The target is a phage protein from Paenibacillus: MGKLTDLDEAIFDYEGEHGRIPEKVIVSIKYFNELIKDPKARQAVILSHDGSLTIMGIPCEKKPKQTEDYIFE

The starting antibody Fv, numbered sequentially along each chain, is: VH: EVQLVESGAEVKKPGSSVKVSCKASGGFIRTYITTWVRQAPGQGLEWVGGFIHIMGTANYAQKFQGRVTITADESTSTAYMELTSLTSEDTAVYYCARIRFISGRDDNPWGQGTLVTVSS VL: DIQLTQSPSSLSASVGDRVTITCQASQDILDELNWYQQKPGKAPNLLIYDAKNLQTGVPSRFRGSGSGTDFTFTISSLQPEDIATYYCQQTWDFPYTFGQGTRLEIK

The predicted pose of the binder on its target:
């Protein structure tokens, strides 16, 4: 609980530093599974029928071997 | 420091429409929602809807669904709320505010309010 | 929609009194509740966010507590400038509803 809040704060900080939101978010499987437990994930996390995934409108990839919780591009 | 500045007061006839603007002097921050809240004379606060900047979508209270449209123009840093088919029950002050999308923290202060008076 | 019920709807108290206002949600909203103060002719002003966190610049006599469905807002020692209407708001789920308000007056 709170993993989506952590990502939200990181995106806020990224926008403050770069003047734009990230173009992509790459997450570990473990982090993603915890993130979707946040009740606001119902609105923030979108999985399209073609398999594409966004979090807070940002294209997202799940990377099984990633050790970092999330990486921005 | 961001200020939210709303358009001026309006007097409207029943059946017409109103479009209230809300300019964010520091620009939009994508992790916020620009929300619209109204208050009829002597009454409490009523949430109308909000625009989720990072997703480019709007959400409306069911009471207003079909009559309200909330949009944002990023190039002018201005959000809009349009309410159609006005009745005297829509007479209210309309405030804009911004709230963090995920955490729900209000980014005080609100706009100064726009009085919309609907009279025959 | 999530309904918020404030109690009492109005109250009068003396300067220096402890004032308590409650807000009850129709479902569990964890801690996603804001408290606002509104003076006549002015926009609401945020006092408390996430149930218990004091907004920057708000005097420490204001305090929020609770989680789940039952929330409490307290003024530890009422001051003359605290005459206002107080609202709770949930930000758990759209629409972000408000309580009906509590009008506070000084005796």
């Amino acid at each position: 609980m709170g993993k989506l809040t952590d990502l939200d704060e990181a995106i806020f900080d990224y926008e403050g530093e770069h003047g734009r939101i990230p173009e992509k978010v790459i997450v570990s499987i473990k982090y993603f599974n915890e993130l979707i437990k946040d009740p606001k994930a119902r609105q923030a996390v979108i999985l399209s029928h073609d398999g594409s995934l966004t979090i807070m409108g940002i294209p997202c990839e799940k990377k099984p071997k990633q050790t970092e919780d999330y990486i921005f591009e | 420091e961001v200020q939210l500045v709303e358009s001026g007061a309006e007097v409207k006839k029943p059946g017409s429409s109103v479009k209230v603007s809300c300019k964010a002097s520091g620009g939009f921050i994508r992790t916020y929602i620009t929300t619209w809240v109204r208050q009829a004379p002597g009454q409490g606060l009523e949430w109308v809807g909000g625009f989720i900047h990072i997703m480019g979508t709007a959400n409306y209270a069911q009471k207003f669904q079909g009559r309200v449209t909330i949009t944002a123009d990023e190039s002018t840093s201005t959000a809009y709320m349009e309410l159609t088919s006005l009745t005297s029950e829509d007479t209210a002050v309309y405030y804009c505010a911004r709230i963090r999308f995920i955490s729900g923290r209000d980014d005080n202060p609100w706009g100064q309010g726009t009085l919309v008076t609907v009279s025959s | 929609d999530i309904q918020l019920t404030q109690s009492p709807s109005s109250l009068s108290a003396s300067v220096g009194d402890r004032v308590t206002i409650t807000c009850q949600a129709s479902q569990d909203i964890l801690d996603e509740l804001n408290w606002y103060q509104q003076k006549p002719g002015k926009a609401p002003n945020l006092l408390i966010y996430d149930a218990k966190n004091l907004q920057t610049g708000v005097p420490s006599r204001f305090r929020g507590s609770g989680s789940g469905t039952d929330f409490t807002f307290t003024i530890s020692s009422l001051q003359p400038e605290d005459i206002a209407t107080y609202y709770c708001q949930q930000t758990w789920d759209f629409p972000y509803t408000f309580g009906q308000g509590t009008r506070l007056e000084i005796k």

All structures and binding outcomes described here are computed predictions, not measurements.

When heavy-chain T31I and R100T and light-chain Y96W are introduced into the starting design, the first reference, predicted binding declines sharply. In the reference, heavy-chain T31 (CDR-H1) rests on target I11, heavy-chain R100 (CDR-H3) forms salt bridges with target D8 and E9 and lies against F12, and light-chain Y96 (CDR-L3) grazes target K40. The variant cannot be placed reliably, so loss of the charge pairing is only a plausible cause.

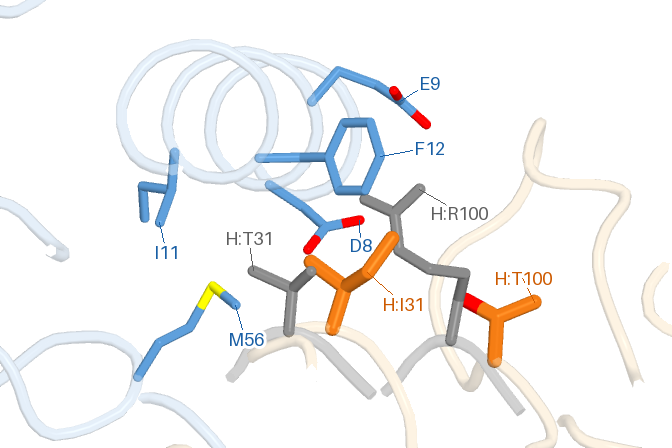
Heavy-chain T31I and R100T are overlaid on the reference pose, with old side chains gray, new ones orange, and target D8, E9, I11 and F12 blue. In every panel, a dashed line is a polar contact in that particular model; the text follows the consensus of the predictions, so the two can differ.

With heavy-chain F28S in CDR-H1, predicted binding goes down. The phenylalanine has no stable target contact and the variant's placement is uncertain, so the contacts do not explain the decline.

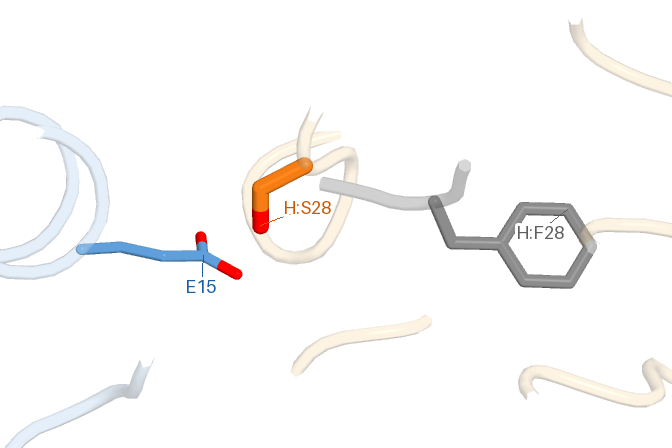
Heavy-chain F28S is overlaid on the reference pose near target E15.

The variant carrying heavy-chain S103T and light-chain L30N and D93A is predicted to bind more strongly than the reference. In CDR-H3, the threonine brushes target T5 as well as D8 and K40, while the light-chain mutations give up packing against target M1 and a salt bridge with target R42. Those contacts appear dispensable, but the gain has no evident explanation and cannot be assigned to one mutation. This variant becomes the reference.

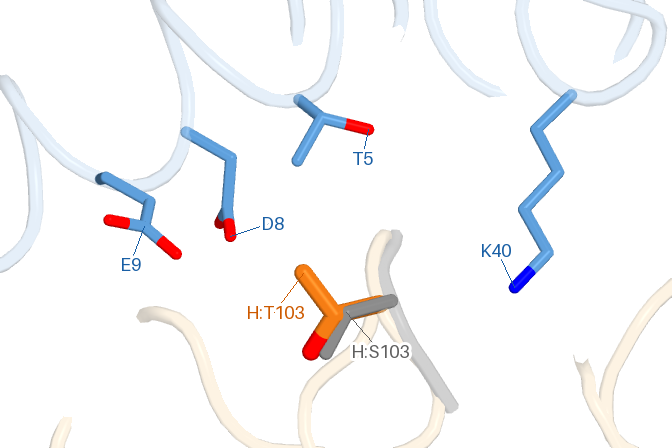
Heavy-chain S103T is shown with target T5, D8, E9 and K40.

Set against the new reference, a variant with heavy-chain I54F, M55Q and the reversion T103S is inferior in predicted binding. In CDR-H2, position 54 trades target I21 for A44, and position 55 keeps target I46 but loses A44 and M56. The pose shifts and CDR-H1 loses contacts with target I11, F12 and E15, suggesting that the two loops depend on each other for their fit.

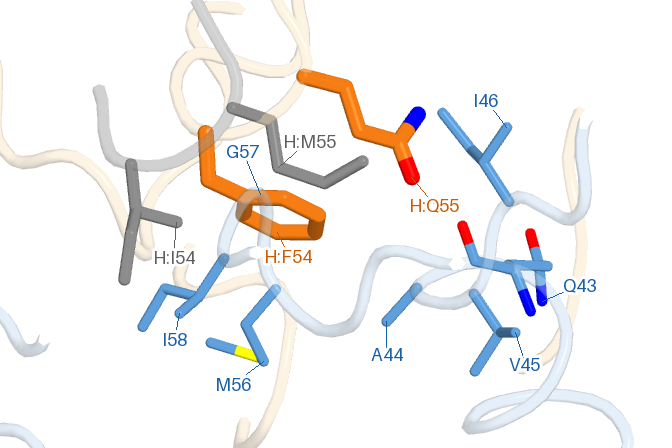
Heavy-chain I54F and M55Q are shown with target A44, I46 and M56.

When heavy-chain R30H is introduced into CDR-H1, predicted binding improves. Histidine retains the arginine's backbone hydrogen bond to target E15 and its packing against E15 and I21, and adds a side-chain hydrogen bond to E15. The compact ring probably presents a donor to this carboxylate better than the long, flexible arginine does. The mutation is carried forward.

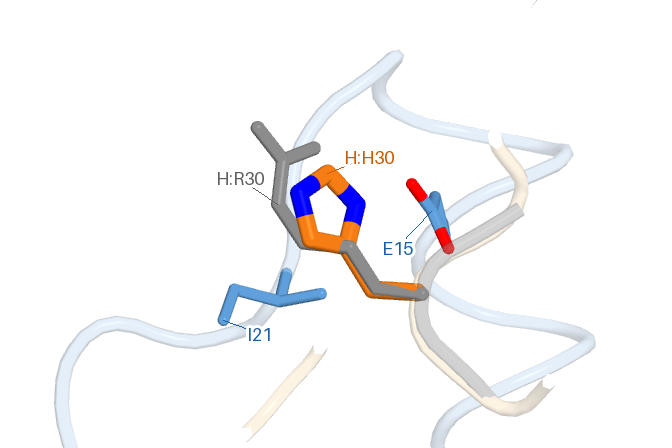
Heavy-chain R30H is shown with target E15 and I21.

With heavy-chain I29S and light-chain N30S and E32L, modelled binding goes down. Heavy-chain S29 stays against target F12 and hydrogen-bonds to E15, and light-chain S30 reaches target P39. However, heavy-chain M55 leaves target I46 and M56, and heavy-chain F101 also leaves M56. The new contacts apparently fail to repay this lost hydrophobic packing.

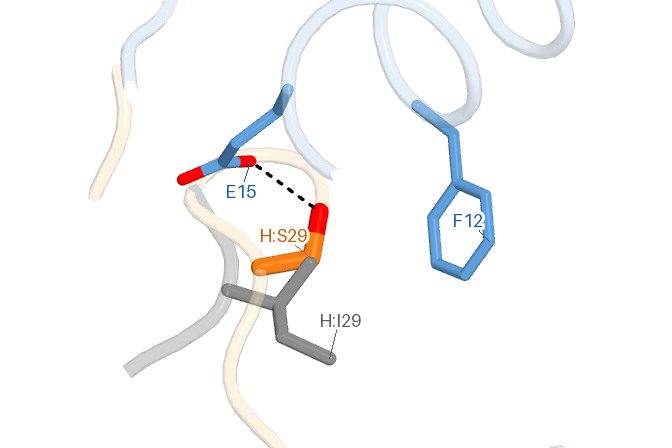
Heavy-chain I29S is shown with target F12 and E15.

It seems from the prediction that combining heavy-chain I54F and M55Y with light-chain D31N gives weaker binding than the reference. Heavy-chain F54 loses target I21, and heavy-chain Y55 exchanges target M56 for a hydrogen bond to the Q43 backbone, while light-chain position 31 remains out of contact. Heavy-chain H30 also loses its side-chain bond to target E15, so the larger rings may disturb the neighbouring loop.

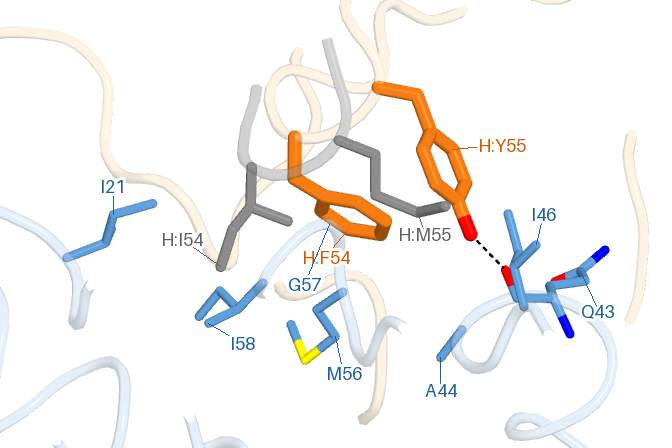
Heavy-chain I54F and M55Y are shown with target I21, Q43, I46 and M56.

The heavy-chain M55E variant is set against the reference, and its computed binding is far inferior. Methionine lies against target I46 and M56, whereas glutamate meets Q43 in a shifted pose that breaks the hydrogen bonds between heavy-chain H30 and target E15. The likely cause is the cost of burying a charge against a nonpolar patch.

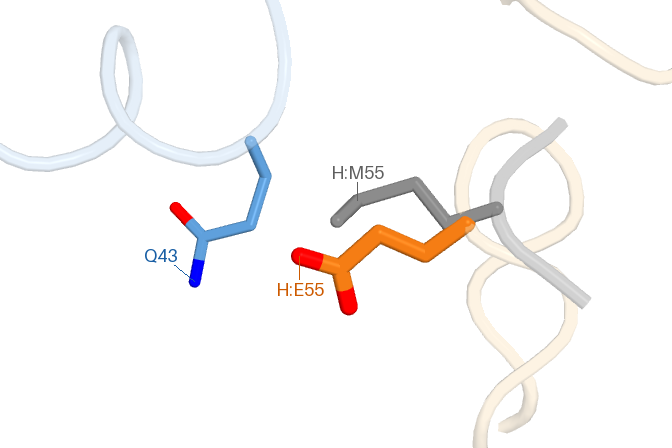
Heavy-chain M55E is shown near target Q43, with the reference overlaid on the variant's pose.

When heavy-chain I29L, F101I and I102L are introduced, predicted binding declines steeply. In the reference, heavy-chain I29 touches target F12, F101 covers target A44 and M56, and I102 sits among target L4, D8 and M56. No dependable pose emerges for the variant. Since every replacement is hydrophobic, shape seems to matter at one or more of these positions.

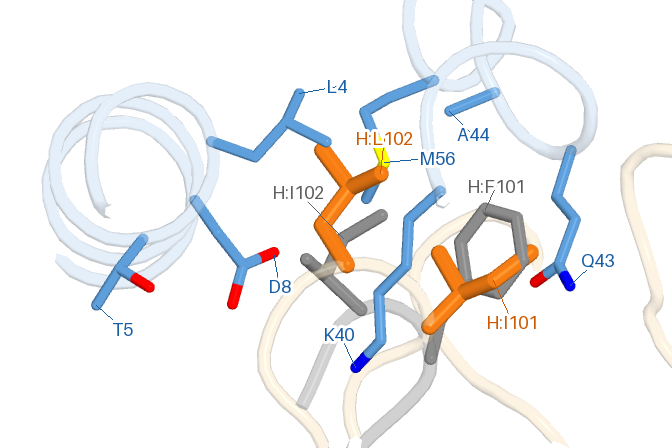
Heavy-chain F101I and I102L are shown with target L4, D8, A44 and M56.

With heavy-chain H30Y, T31Y and I54L, expected binding goes down a long way. The original residues engage target E15 and I21, I11 and F12, and I21 and M56, respectively. The tyrosines may be too bulky for this closely fitted region, although the variant's position is too uncertain to confirm it.

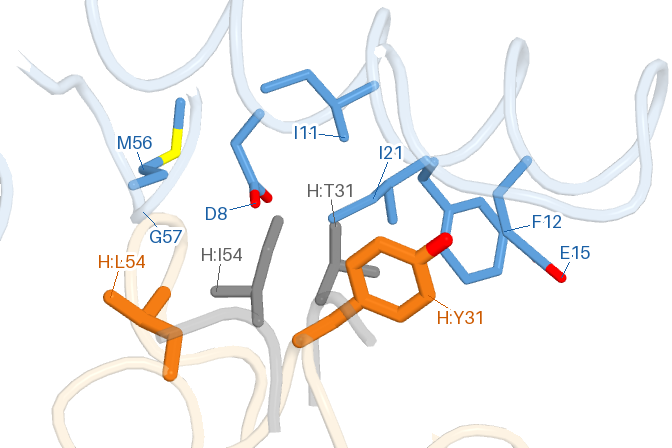
Heavy-chain T31Y and I54L are shown with target I11, F12, I21 and M56.

The variant with light-chain E32W, T91F and W92L is predicted to bind about as strongly as the reference, which is retained. Light-chain W32 in CDR-L1 leans on target K40, while in CDR-L3, F91 keeps the backbone hydrogen bond to K40 and L92 still meets target P39. This region seems tolerant, perhaps partly because a backbone bond needs no particular side chain.

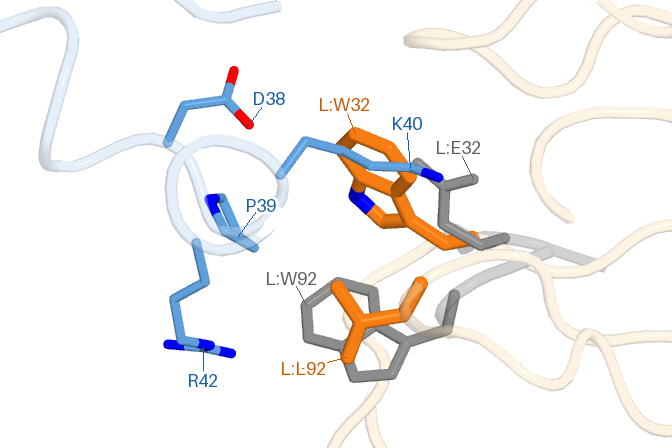
Light-chain E32W and W92L are shown with target P39, K40 and R42.

Compared with the reference, a variant with heavy-chain I54F and F101L and light-chain F94L is far inferior in predicted binding. Heavy-chain F54 loses target I21, heavy-chain L101 leaves target A44 and M56 for K40 and Q43, and light-chain L94 only skims Q43, where phenylalanine fitted closely. Heavy-chain M55 also loses target I46, so poorer coverage of the hydrophobic patch is a reasonable explanation.

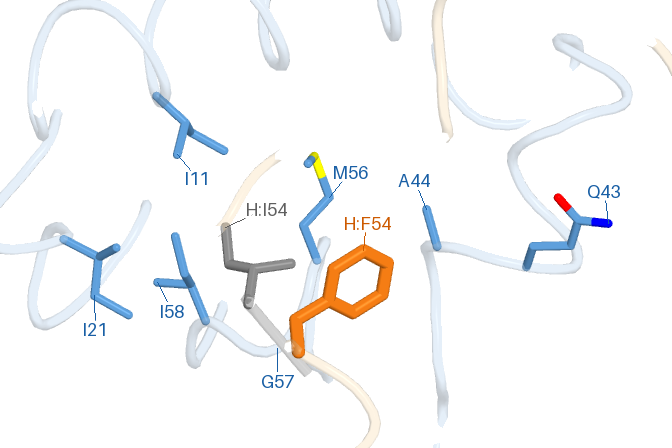
Heavy-chain I54F is shown with target I21, A44 and M56.

When heavy-chain M55Y is introduced alone, predicted binding declines sharply. Tyrosine keeps target I46, reaches G57 and again bonds to the Q43 backbone, but gives up M56. Heavy-chain I54 also loses target I21, and heavy-chain F101 loses target A44 and M56. The rigid ring appears to unseat neighbours that flexible methionine accommodates.

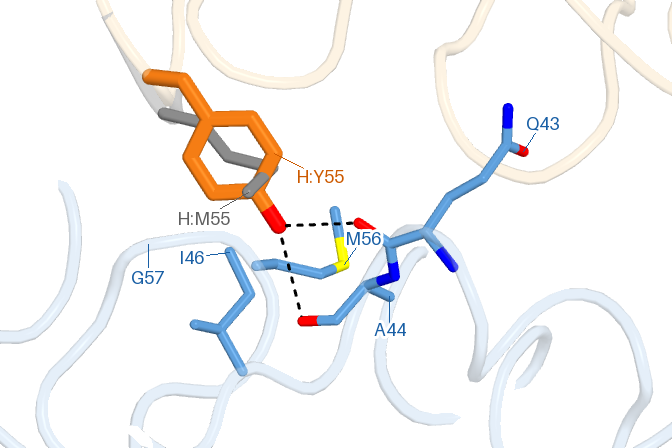
Heavy-chain M55Y is shown with target Q43, I46, M56 and G57.

With heavy-chain Y32N in CDR-H1, modelled binding goes down greatly. Tyrosine lies against target F12, whereas the small, polar asparagine makes no lasting contact. As the only mutation in this round, it points to the importance of aromatic packing on this target helix.

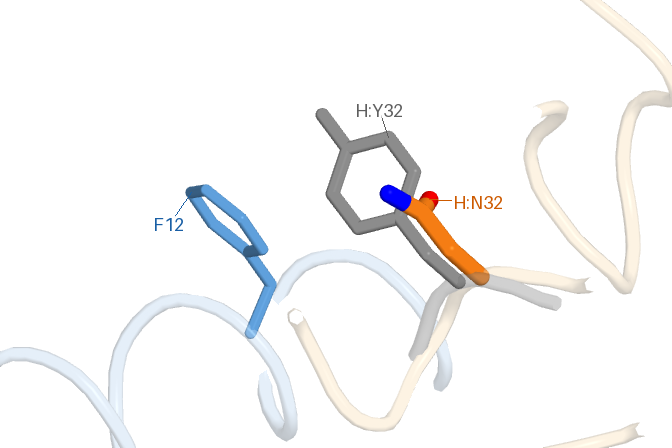
Heavy-chain Y32N is shown with target F12.

It seems from the prediction that the heavy-chain I29S, I54F and F101L variant binds far less strongly than the reference. Serine exchanges packing on target F12 for a hydrogen bond to E15, phenylalanine loses target I21, and leucine loses target M56. Heavy-chain H30 also forfeits its side-chain bond to E15, so the new polar contact probably offers little compensation.

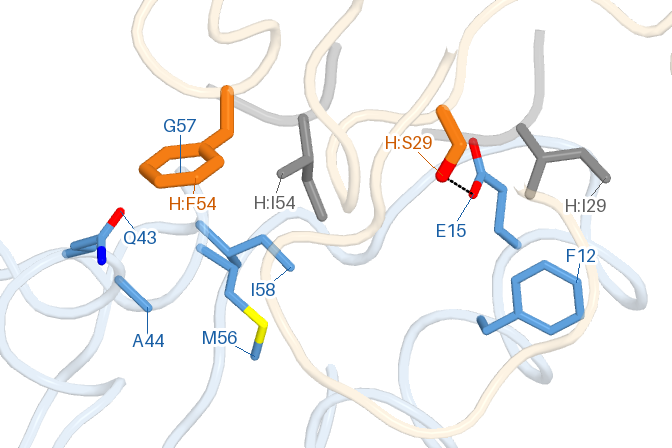
Heavy-chain I29S and I54F are shown with target F12, E15, A44 and M56.

Set against the reference, a variant with heavy-chain I102Y and T103N and light-chain Y96Q is far inferior in computed binding. Heavy-chain Y102 keeps target L4 and D8 but trades M56 for K40, and heavy-chain N103 meets target T5. Light-chain Q96 lacks the hydrogen bond that tyrosine makes to target K40 in the reference. Both that loss and the extra bulk in CDR-H3 may contribute.

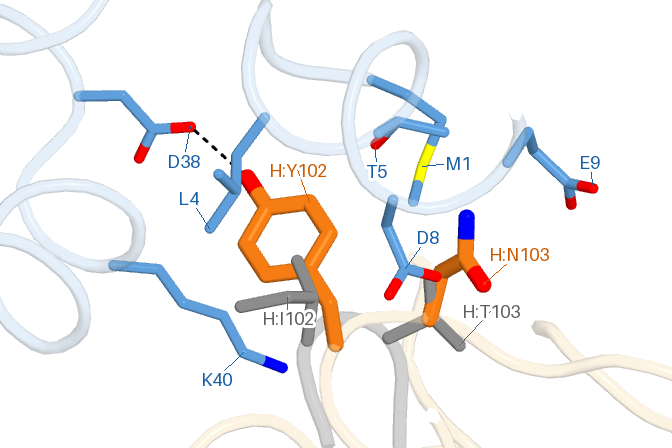
Heavy-chain I102Y and T103N are shown with target L4, T5, D8 and K40.

When light-chain A93T is introduced into CDR-L3, predicted binding holds steady, and the reference is unchanged. Threonine turns a glancing contact with target Q43 into a hydrogen bond, which may do little more than replace bonds to water.

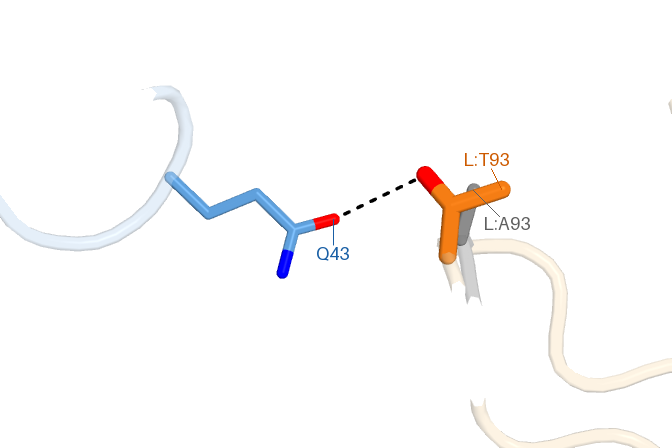
Light-chain A93T is shown with target Q43.

With heavy-chain H30F, Y32N and I102P, predicted binding goes down severely, and the variant has no reliable placement. Phenylalanine cannot reproduce the histidine's side-chain bond to target E15, and proline may distort CDR-H3 where it meets target L4, D8 and M56. Y32N, already very damaging alone, could account for much of the decline.

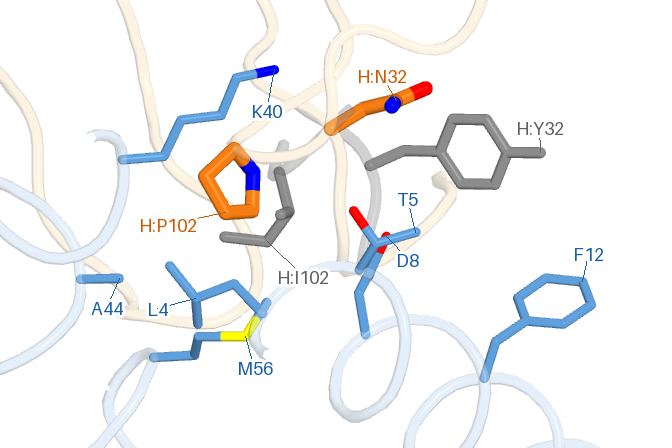
Heavy-chain Y32N and I102P are shown with target L4, D8, F12 and M56.

The best design overall carries heavy-chain R30H and S103T and light-chain L30N and D93A. It has a confidently modelled interface and is predicted to bind far better than the starting design: VH: EVQLVESGAEVKKPGSSVKVSCKASGGFIHTYITTWVRQAPGQGLEWVGGFIHIMGTANYAQKFQGRVTITADESTSTAYMELTSLTSEDTAVYYCARIRFITGRDDNPWGQGTLVTVSS VL: DIQLTQSPSSLSASVGDRVTITCQASQDINDELNWYQQKPGKAPNLLIYDAKNLQTGVPSRFRGSGSGTDFTFTISSLQPEDIATYYCQQTWAFPYTFGQGTRLEIK

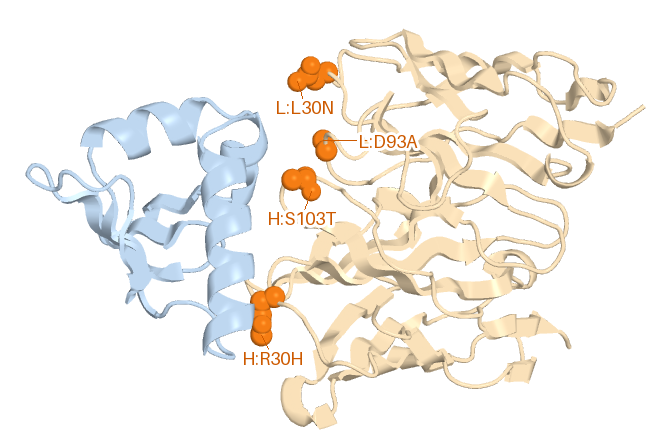
The final complex is shown with the target pale blue, the binder pale orange and the mutated side chains as orange spheres.

The predictions favor a binder whose heavy chain fits closely over the target's nonpolar surface. Target M56 and its neighbours are best served by branched aliphatic residues at heavy-chain 54 and 102, flexible methionine at 55 and an aromatic ring at 101. Target F12 is enclosed by heavy-chain I29, T31, Y32 and R100, with polar anchors from heavy-chain R100 to target D8 and from heavy-chain H30 to target E15. Single mutations support heavy-chain H30, Y32 and M55, along with F28 outside the contact surface, while the other preferences rest on combined changes.

The light chain, which meets target P39, K40 and Q43, appears more permissive at positions 32 and 91 to 93, although its aromatic F94 and Y96 are prudently kept. The predictions disfavor charge or a bulky ring at heavy-chain 55, a small polar residue at heavy-chain 32, and combinations that include phenylalanine at heavy-chain 54 or reshape 101 and 102. They favor an added hydrogen bond only where the existing hydrophobic packing survives.